# Side-chain replacements in a minibinder against EPAC-1

The target was Rap guanine nucleotide exchange factor 1 (epac-1) from Caenorhabditis elegans.

Target sequence: CGYSVMAGKAEKILEYVLETRIDALGDDISELDVFVEDFILTHDAFMPDNTVCNFLKSYYFRTPYRATRDSITDSCTEEVRCKRRVVQFVYVWCSLLRVNFFLNPVTNSFVEELFCHVIDDRKRLGGMEDILTRIGSIR

Starting binder sequence: DPEEFIKLWEEALRLDPEDPYALWHLARAYFWKGQHDRALDVLEKALSIDPDDPYVWWFMGFVYRRMGRLEKAAEHFERAVELAPDDEDYLKFLARVYEELGRKEEAEKLYRRARELK

Predicted complex (target, then binder):
């Protein structure tokens, strides 16, 4: 069993998925690679659902800073990208687990919380329409 | 720890032998350990309780595909598609297995159906 060493790395694995694997995904979960599929199907053995949700929430609210003369538009674009990644990950997560995702009160309530955050952020951030559509389709 | 999770869900099944949530988690735990035959045994128990659950058929197909048993995977994905013919994901999973089997025309028909469902 090689995952006990990886349990301390679980958040890094999830961050890697968000940074490198999620942007290329469309709606087709049959195109997920084995790495993403295995993480979603097996994570609760080394990263409990509430820990995943807490990390996702932390990532959702990231406001990446650049120490250059970047415009506020660049900062907002990166902020929206983080939100899109989280919503896309949750979409894939519930799409693979189906009813079992929603029978779990932790993950089910996280979707409702995330939906409220997307609604709130739409008031101040442009480019949230696709994200709102995606989270709404999960509900 | 997969051994502890297996014991947890085996305990849950002693309390409620037909709990579909516990059966699903136990199957996942066996899948994670690479004990695919045991995962399939648990999923067959789930089918004995609800034979018309397309998700269980799909998950069995998923496990067979990971075993390299592509014909078996197709059979189970076909049953999931029969039970839920408007499910884009089940159509796409079946189409991918058809591609792996060299059945390109059948795969393309399913991809087209999936695109039309939007």
């Amino acid at each position: 069993c090689g995952y006990s060493v990886m349990a301390g790395k679980a958040e890094k694995i999830l961050e890697y998925v968000l940074e490198t694997r999620i942007d290329a995904l469309g709606d087709d979960i049959s195109e997920l690679d084995v790495f993403v599929e295995d993480f979603i199907l097996t994570h609760d053995a080394f990263m409990p659902d509430n820990t995943v949700c807490n990390f996702l929430k932390s990532y959702y609210f990231r406001t990446p800073y650049r120490a250059t003369r970047d415009s506020i538009t660049d900062s907002c674009t990166e902020e929206v990208r983080c939100k899109r990644r989280v919503v896309q990950f949750v979409y894939v997560w519930c799409s693979l687990l189906r009813v079992n995702f929603f029978l779990n009160p932790v993950t089910n309530s996280f979707v409702e919380e995330l939906f409220c955050h997307v609604i709130d952020d739409r008031k101040r951030l442009g480019g949230m329409e696709d994200i709102l559509t995606r989270i709404g389709s999960i509900r | 720890d997969p051994e502890e999770f297996i014991k947890l869900w085996e305990e849950a099944l002693r309390l409620d032998p037909e709990d579909p949530y516990a059966l699903w988690h136990l199957a996942r735990a066996y899948f994670w350990k690479g004990q695919h035959d045991r995962a399939l045994d648990v999923l067959e128990k789930a089918l004995s309780i609800d034979p018309d659950d397309p998700y269980v058929w799909w998950f069995m197909g998923f496990v067979y595909r990971r075993m390299g048993r592509l014909e078996k995977a197709a059979e189970h994905f076909e049953r999931a598609v029969e039970l839920a013919p408007d499910d884009e994901d089940y159509l796409k999973f079946l189409a991918r297995v058809y591609e792996e089997l060299g059945r390109k025309e059948e795969a393309e028909k399913l991809y087209r159906r999936a695109r039309e469902l939007k």

All structures and outcomes described here were predicted by computation, and none was measured in an experiment.

## W24K

In the starting binder, the first template, Trp24 of helix 2 rested against the target's Leu97 and Asn100. Applied to this binder, W24K was predicted to yield a far looser complex. The mutant could not be placed reliably on the target, and the template was kept. A flexible, charged lysine was probably a poor substitute for the broad ring covering Leu97.

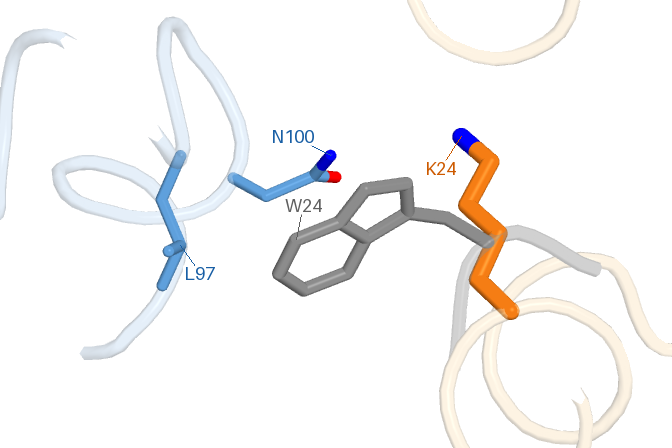
W24K beside target Leu97 and Asn100, with the old side chain gray, the new one orange and target residues blue. Only one of the repeated predictions is pictured each time, with dashes for its possible hydrogen bonds; the text follows the consensus of the predictions, so the two can differ.

## F62H

Phe62, in binder helix 4, lay against the target's Glu37 and Leu41. As a result of F62H, predicted affinity was lost, so the template stood. Histidine kept those neighbors and added a hydrogen bond to target Asp38, while binder Arg28 lost its bond to the backbone of target Ile40. The new bond may not have repaid the cost of a smaller, more polar ring beside Leu41.

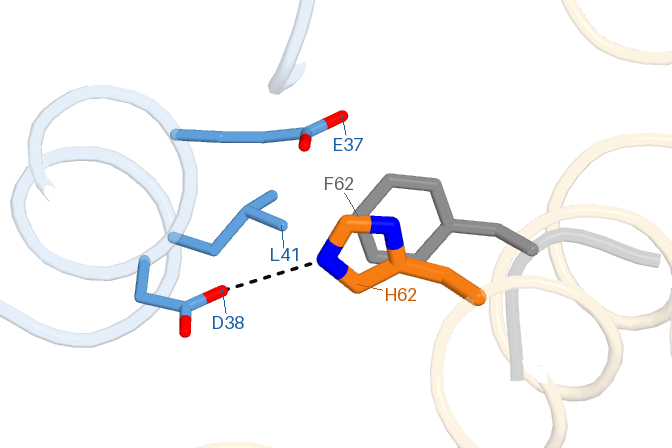
F62H with target Glu37, Asp38 and Leu41.

## F62Y

The same Phe62, next to target Glu37 and Leu41, was changed to tyrosine. Modelling suggested that F62Y enhanced recognition of the target, and this mutant became the template. Tyr62 preserved the packing and hydrogen-bonded to Glu37 and Asp38, although binder Arg66 lost its salt bridge to Glu37. Tyrosine plausibly suited this mixed surface by offering a hydroxyl to the acids while keeping a full-sized ring against the leucine.

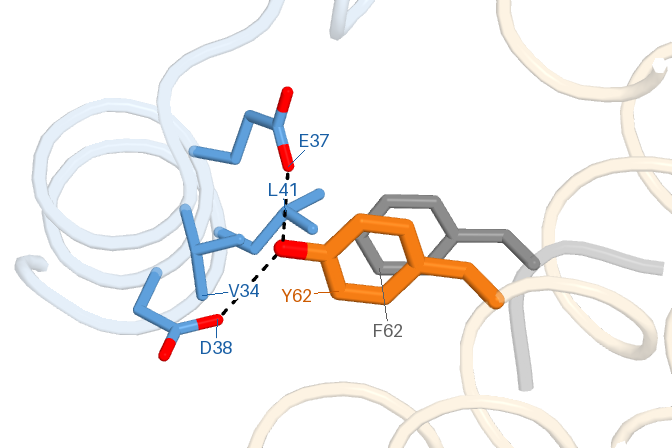
F62Y with target Val34, Glu37, Asp38 and Leu41.

## F5M

Phe5, in binder helix 1, touched the target's Asp44. Once F5M was made, the binder was expected to grip about as tightly as the template, which was retained. Methionine reached target Ala45 as well as Asp44, but binder Arg28 no longer leaned on target Leu41. Small gains and losses may have cancelled.

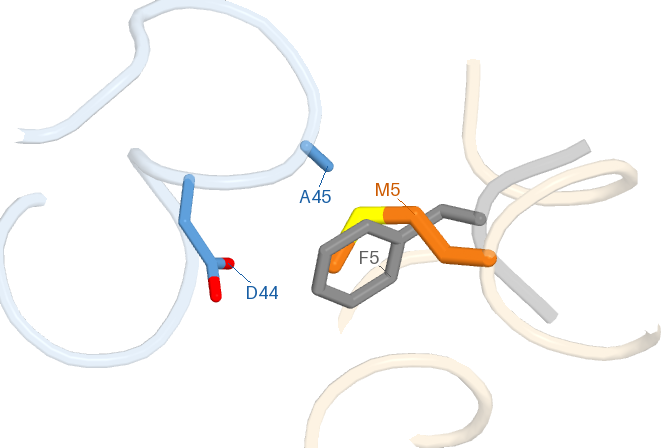
F5M with target Asp44 and Ala45.

## Y21H

Tyr21, in binder helix 2, sat against the target's Asn100 and Leu103. Benchmarked against the template, the Y21H mutant ranked about equally for predicted binding and was not carried forward. His21 made no lasting contact with the target. Either the tyrosine's packing mattered little, or changes elsewhere compensated, such as a new salt bridge from binder Arg65 to target Glu37.

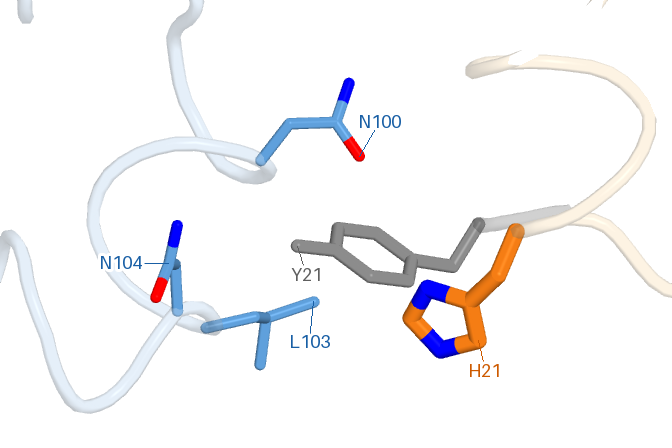
Y21H with target Asn100, Leu103 and Asn104.

## F5W

This replacement enlarged the ring of binder Phe5, which contacted target Asp44. F5W yielded a slightly tighter binder in the prediction and entered the template. Trp5 covered both Asp44 and Ala45, while binder His25 lost a hydrogen bond to Asp44. Methionine had reached the same residues without benefit, so the small advantage perhaps came from the broader, more rigid indole.

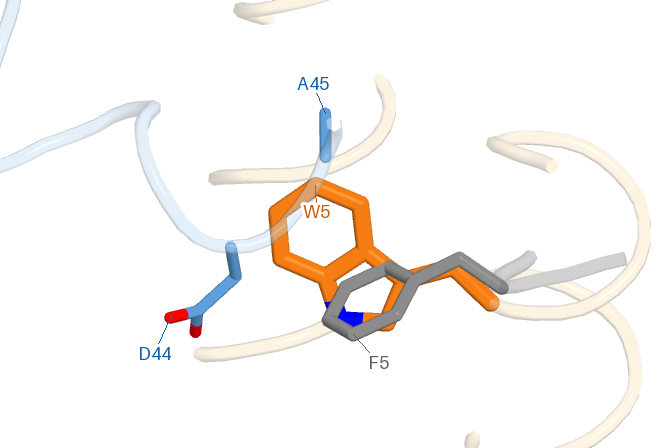
F5W with target Asp44 and Ala45.

## R28H

Arg28, in binder helix 2, formed a salt bridge with target Asp44 and a hydrogen bond to the backbone of target Leu41. With R28H, much of the computed affinity was lost, and the template was unchanged. No dependable bound arrangement emerged. Histidine, short and mostly neutral, presumably could supply neither the reach to that backbone nor the charge to pair with Asp44.

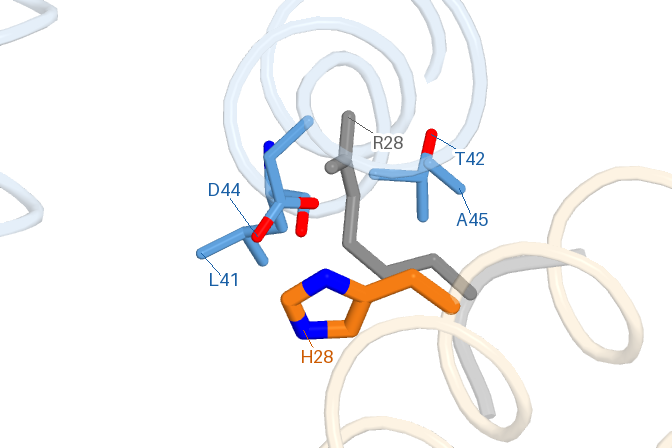
R28H, with the old binder laid onto the new pose, near target Leu41, Thr42, Asp44 and Ala45.

## F31K

Phe31, further along binder helix 2, touched the target's Thr42. The model suggested that F31K severely hindered recognition, and the replacement was dropped. The mutant's position on the target was too uncertain for contacts to be read. One possibility is that the site was too enclosed for a charged group, which is costly to remove from water.

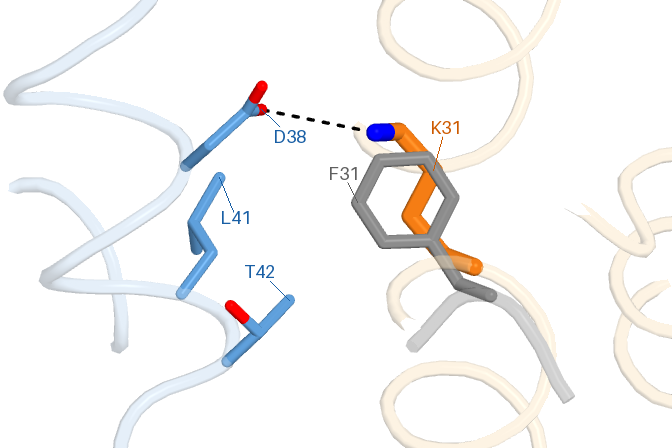
F31K with target Asp38, Leu41 and Thr42.

## D1F

Asp1, in the loop at the binder's amino terminus, only grazed target Ala45. With D1F in place, the binder was predicted to hold the target far more loosely than the template, so Asp1 stayed. No trustworthy complex was obtained, and the faint original contact did not explain so large an effect. Aspartate often stabilizes the start of a helix, but that role was only a conjecture here.

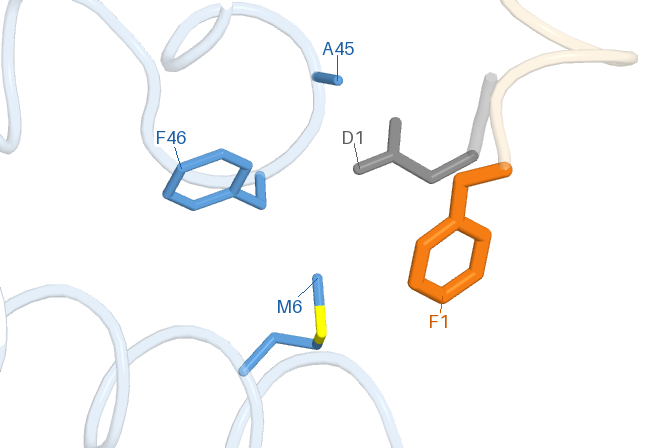
D1F with target Met6, Ala45 and Phe46.

## F31L

Binder Phe31, the neighbor of target Thr42, was next replaced by leucine. Compared with the template, the F31L mutant ranked higher for predicted binding and took its place. Leu31 still touched Thr42, and binder Arg28 regained its packing against target Leu41. Binder Tyr62 traded its hydrogen bond with target Glu37 for one to the backbone of Asp38. Taken with the lysine result, this suggested a nonpolar site where a smaller side chain let its neighbors settle better.

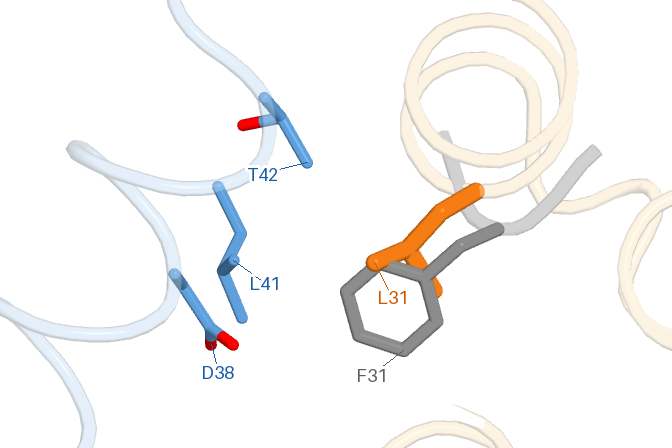
F31L with target Asp38, Leu41 and Thr42.

## W32F+D89L

Trp32, in binder helix 2, contacted target Thr42, Ala45 and Phe46, while Asp89, in binder helix 6, formed a salt bridge with target Arg98. Together, W32F+D89L yielded a tighter modelled binder, and both replacements joined the template. Phe32 kept the tryptophan's partners. Leu89 gave up the salt bridge to lie against target Leu96 and Arg98, and binder Tyr90 lost contact with Arg98. Either a better-fitting ring or added nonpolar contact could have helped, but neither replacement was tested alone.

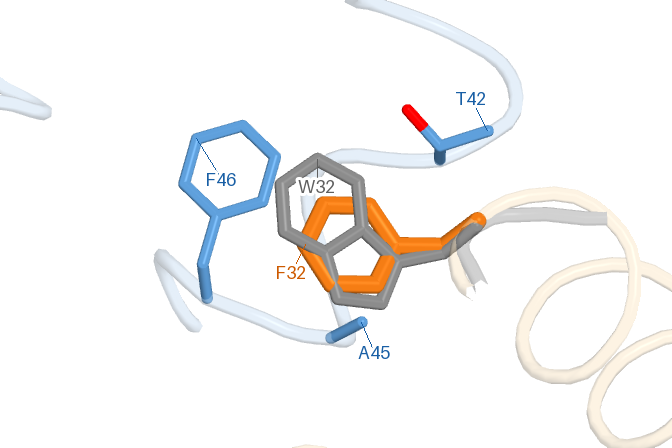
W32F with target Thr42, Ala45 and Phe46.

## H25Q

In this template, His25 of binder helix 2 was again hydrogen-bonded to target Asp44. Following H25Q, predicted affinity was essentially neither gained nor lost, and histidine was retained. Glutamine merely brushed Asp44. Elsewhere, target Asp28 gained a salt bridge with binder Lys92 but also came near the like charge of binder Glu88. The histidine's hydrogen bond appeared to contribute little, or to be easily offset.

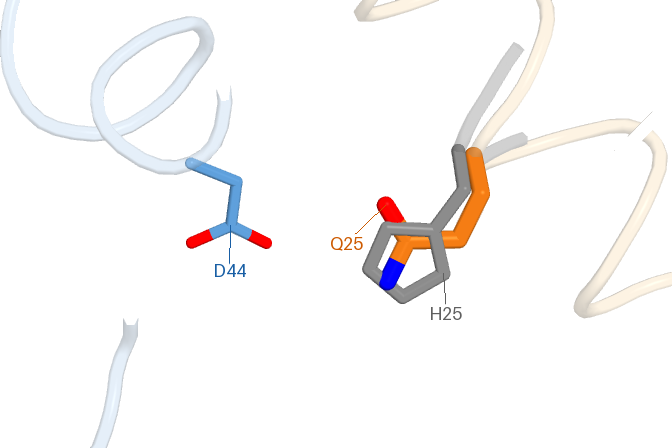
H25Q with target Asp44.

## R28H+L89D

Binder Arg28 now bonded to the backbone of target Ile40 and Leu41 and paired with Asp44, while binder Leu89 rested on target Leu96 and Arg98. The calculation suggested that R28H+L89D greatly impaired recognition, and the template stood. The mutant had no reliable docked position. Because R28H alone had been very damaging in an earlier template, losing the arginine was probably enough, and the cost of restoring Asp89 remained unknown.

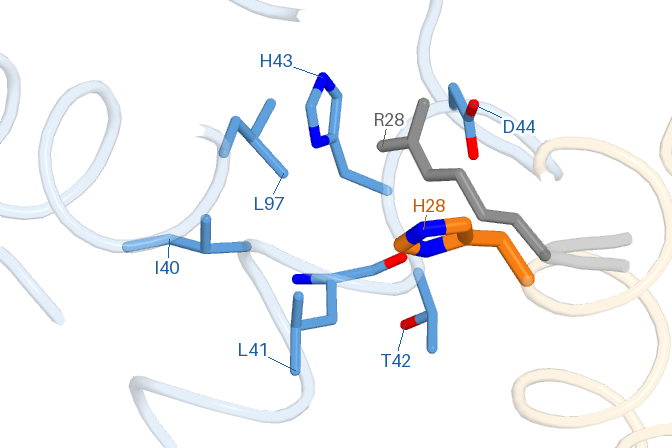
R28H with target Ile40, Leu41, Thr42, His43, Asp44 and Leu97.

## H25R

Binder His25, with its hydrogen bond to target Asp44, was changed to arginine. Once H25R was made, the binder was expected to grip more tightly, and it became the template. Arg25 formed salt bridges with target Asp44 and Asp49. Binder Trp5 also gained a hydrogen bond to Asp44, and binder Arg28 reached target Leu97. Since neutral glutamine had made no clear difference, the likely advantage was a positive charge on a side chain long enough to engage both acids.

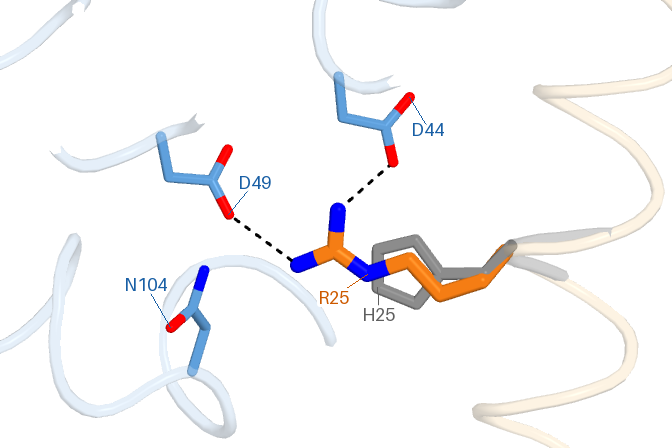
H25R with target Asp44, Asp49 and Asn104.

## F93N

Phe93, in binder helix 6, nestled among the target's Leu32, Glu37 and Leu96. Set against the template, the F93N mutant ranked lower for computed binding and was set aside. Asn93 found no stable partner on the target, and binder Lys92 lost its hydrogen bonds to target Ser30. A small polar amide probably could not fill the space by the leucines as the ring had.

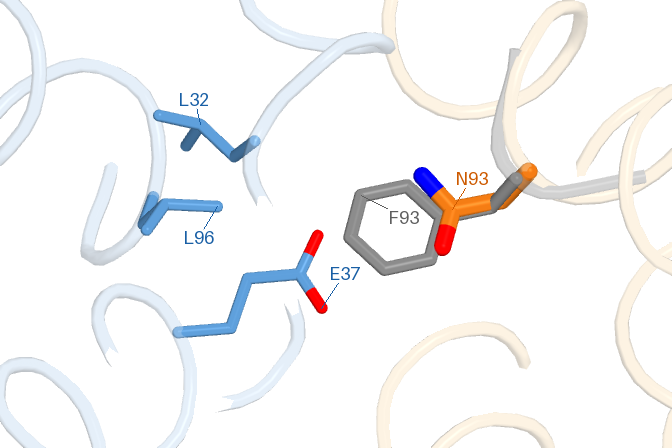
F93N with target Leu32, Glu37 and Leu96.

## W5L+R25Y

Binder Trp5 covered target Asp44 and Ala45 and hydrogen-bonded to Asp44, while binder Arg25 paired with Asp44 and Asp49. Applied together, W5L+R25Y gave a binder predicted to be looser, and neither replacement was kept. Leu5 preserved the packing without the hydrogen bond, and Tyr25 only skimmed target Asp44, Asp49, Asn100 and Asn104. Binder Arg28 also lost its salt bridge to Asp44. Poorer pairing with this acidic patch was a likely cause, though the share of each replacement could not be separated.

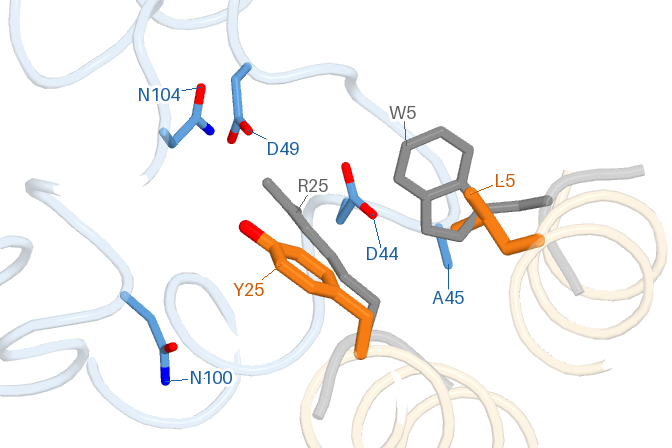
W5L+R25Y with target Asp44, Ala45, Asp49, Asn100 and Asn104.

## F5W+H25R+F31L+W32F+F62Y+D89L

The best design of the series carried these six replacements and ranked far above the starting binder for predicted binding, with a confidently modelled interface.

Final binder sequence: DPEEWIKLWEEALRLDPEDPYALWRLARAYLFKGQHDRALDVLEKALSIDPDDPYVWWFMGYVYRRMGRLEKAAEHFERAVELAPDDELYLKFLARVYEELGRKEEAEKLYRRARELK

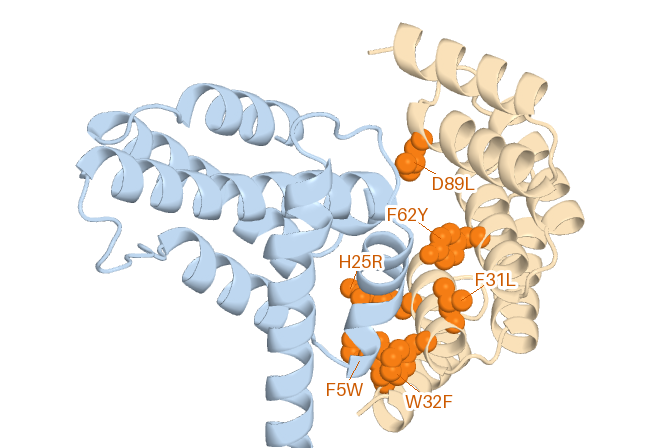
The whole final complex, with the target pale blue, the binder pale orange and the side chains that differ from the start as orange spheres.

## What the target wants from a binder

The predictions favored long, positively charged side chains facing the target's Asp44 and Asp49. Binder Arg28 appeared central, pairing with Asp44 while bonding to the backbone of Ile40 and Leu41, and Arg25 engaged both acids. Nearby, tryptophan was slightly preferred at binder position 5.

Around these charges, the predictions favored nonpolar contact: binder Trp24 on target Leu97, Phe93 against Leu32 and Leu96, and Leu31 on Thr42. At binder position 62 they favored tyrosine, with its ring on target Leu41 and its hydroxyl toward Asp38. Binder Phe32 and Leu89 were supported only as a pair. The binder's Tyr55, Trp58 and Phe59, and its salt bridges from Asp87 to target Arg98 and from Arg96 to target Glu37, also lined the modelled interface but were never varied.

The predictions disfavored lysine at binder positions 24 and 31, histidine at 28 and 62, asparagine at 93 and, for unclear reasons, phenylalanine at 1, whereas position 21 tolerated histidine. Overall, they favored polar contacts to the target's acids when the neighboring leucines stayed well covered by nonpolar side chains.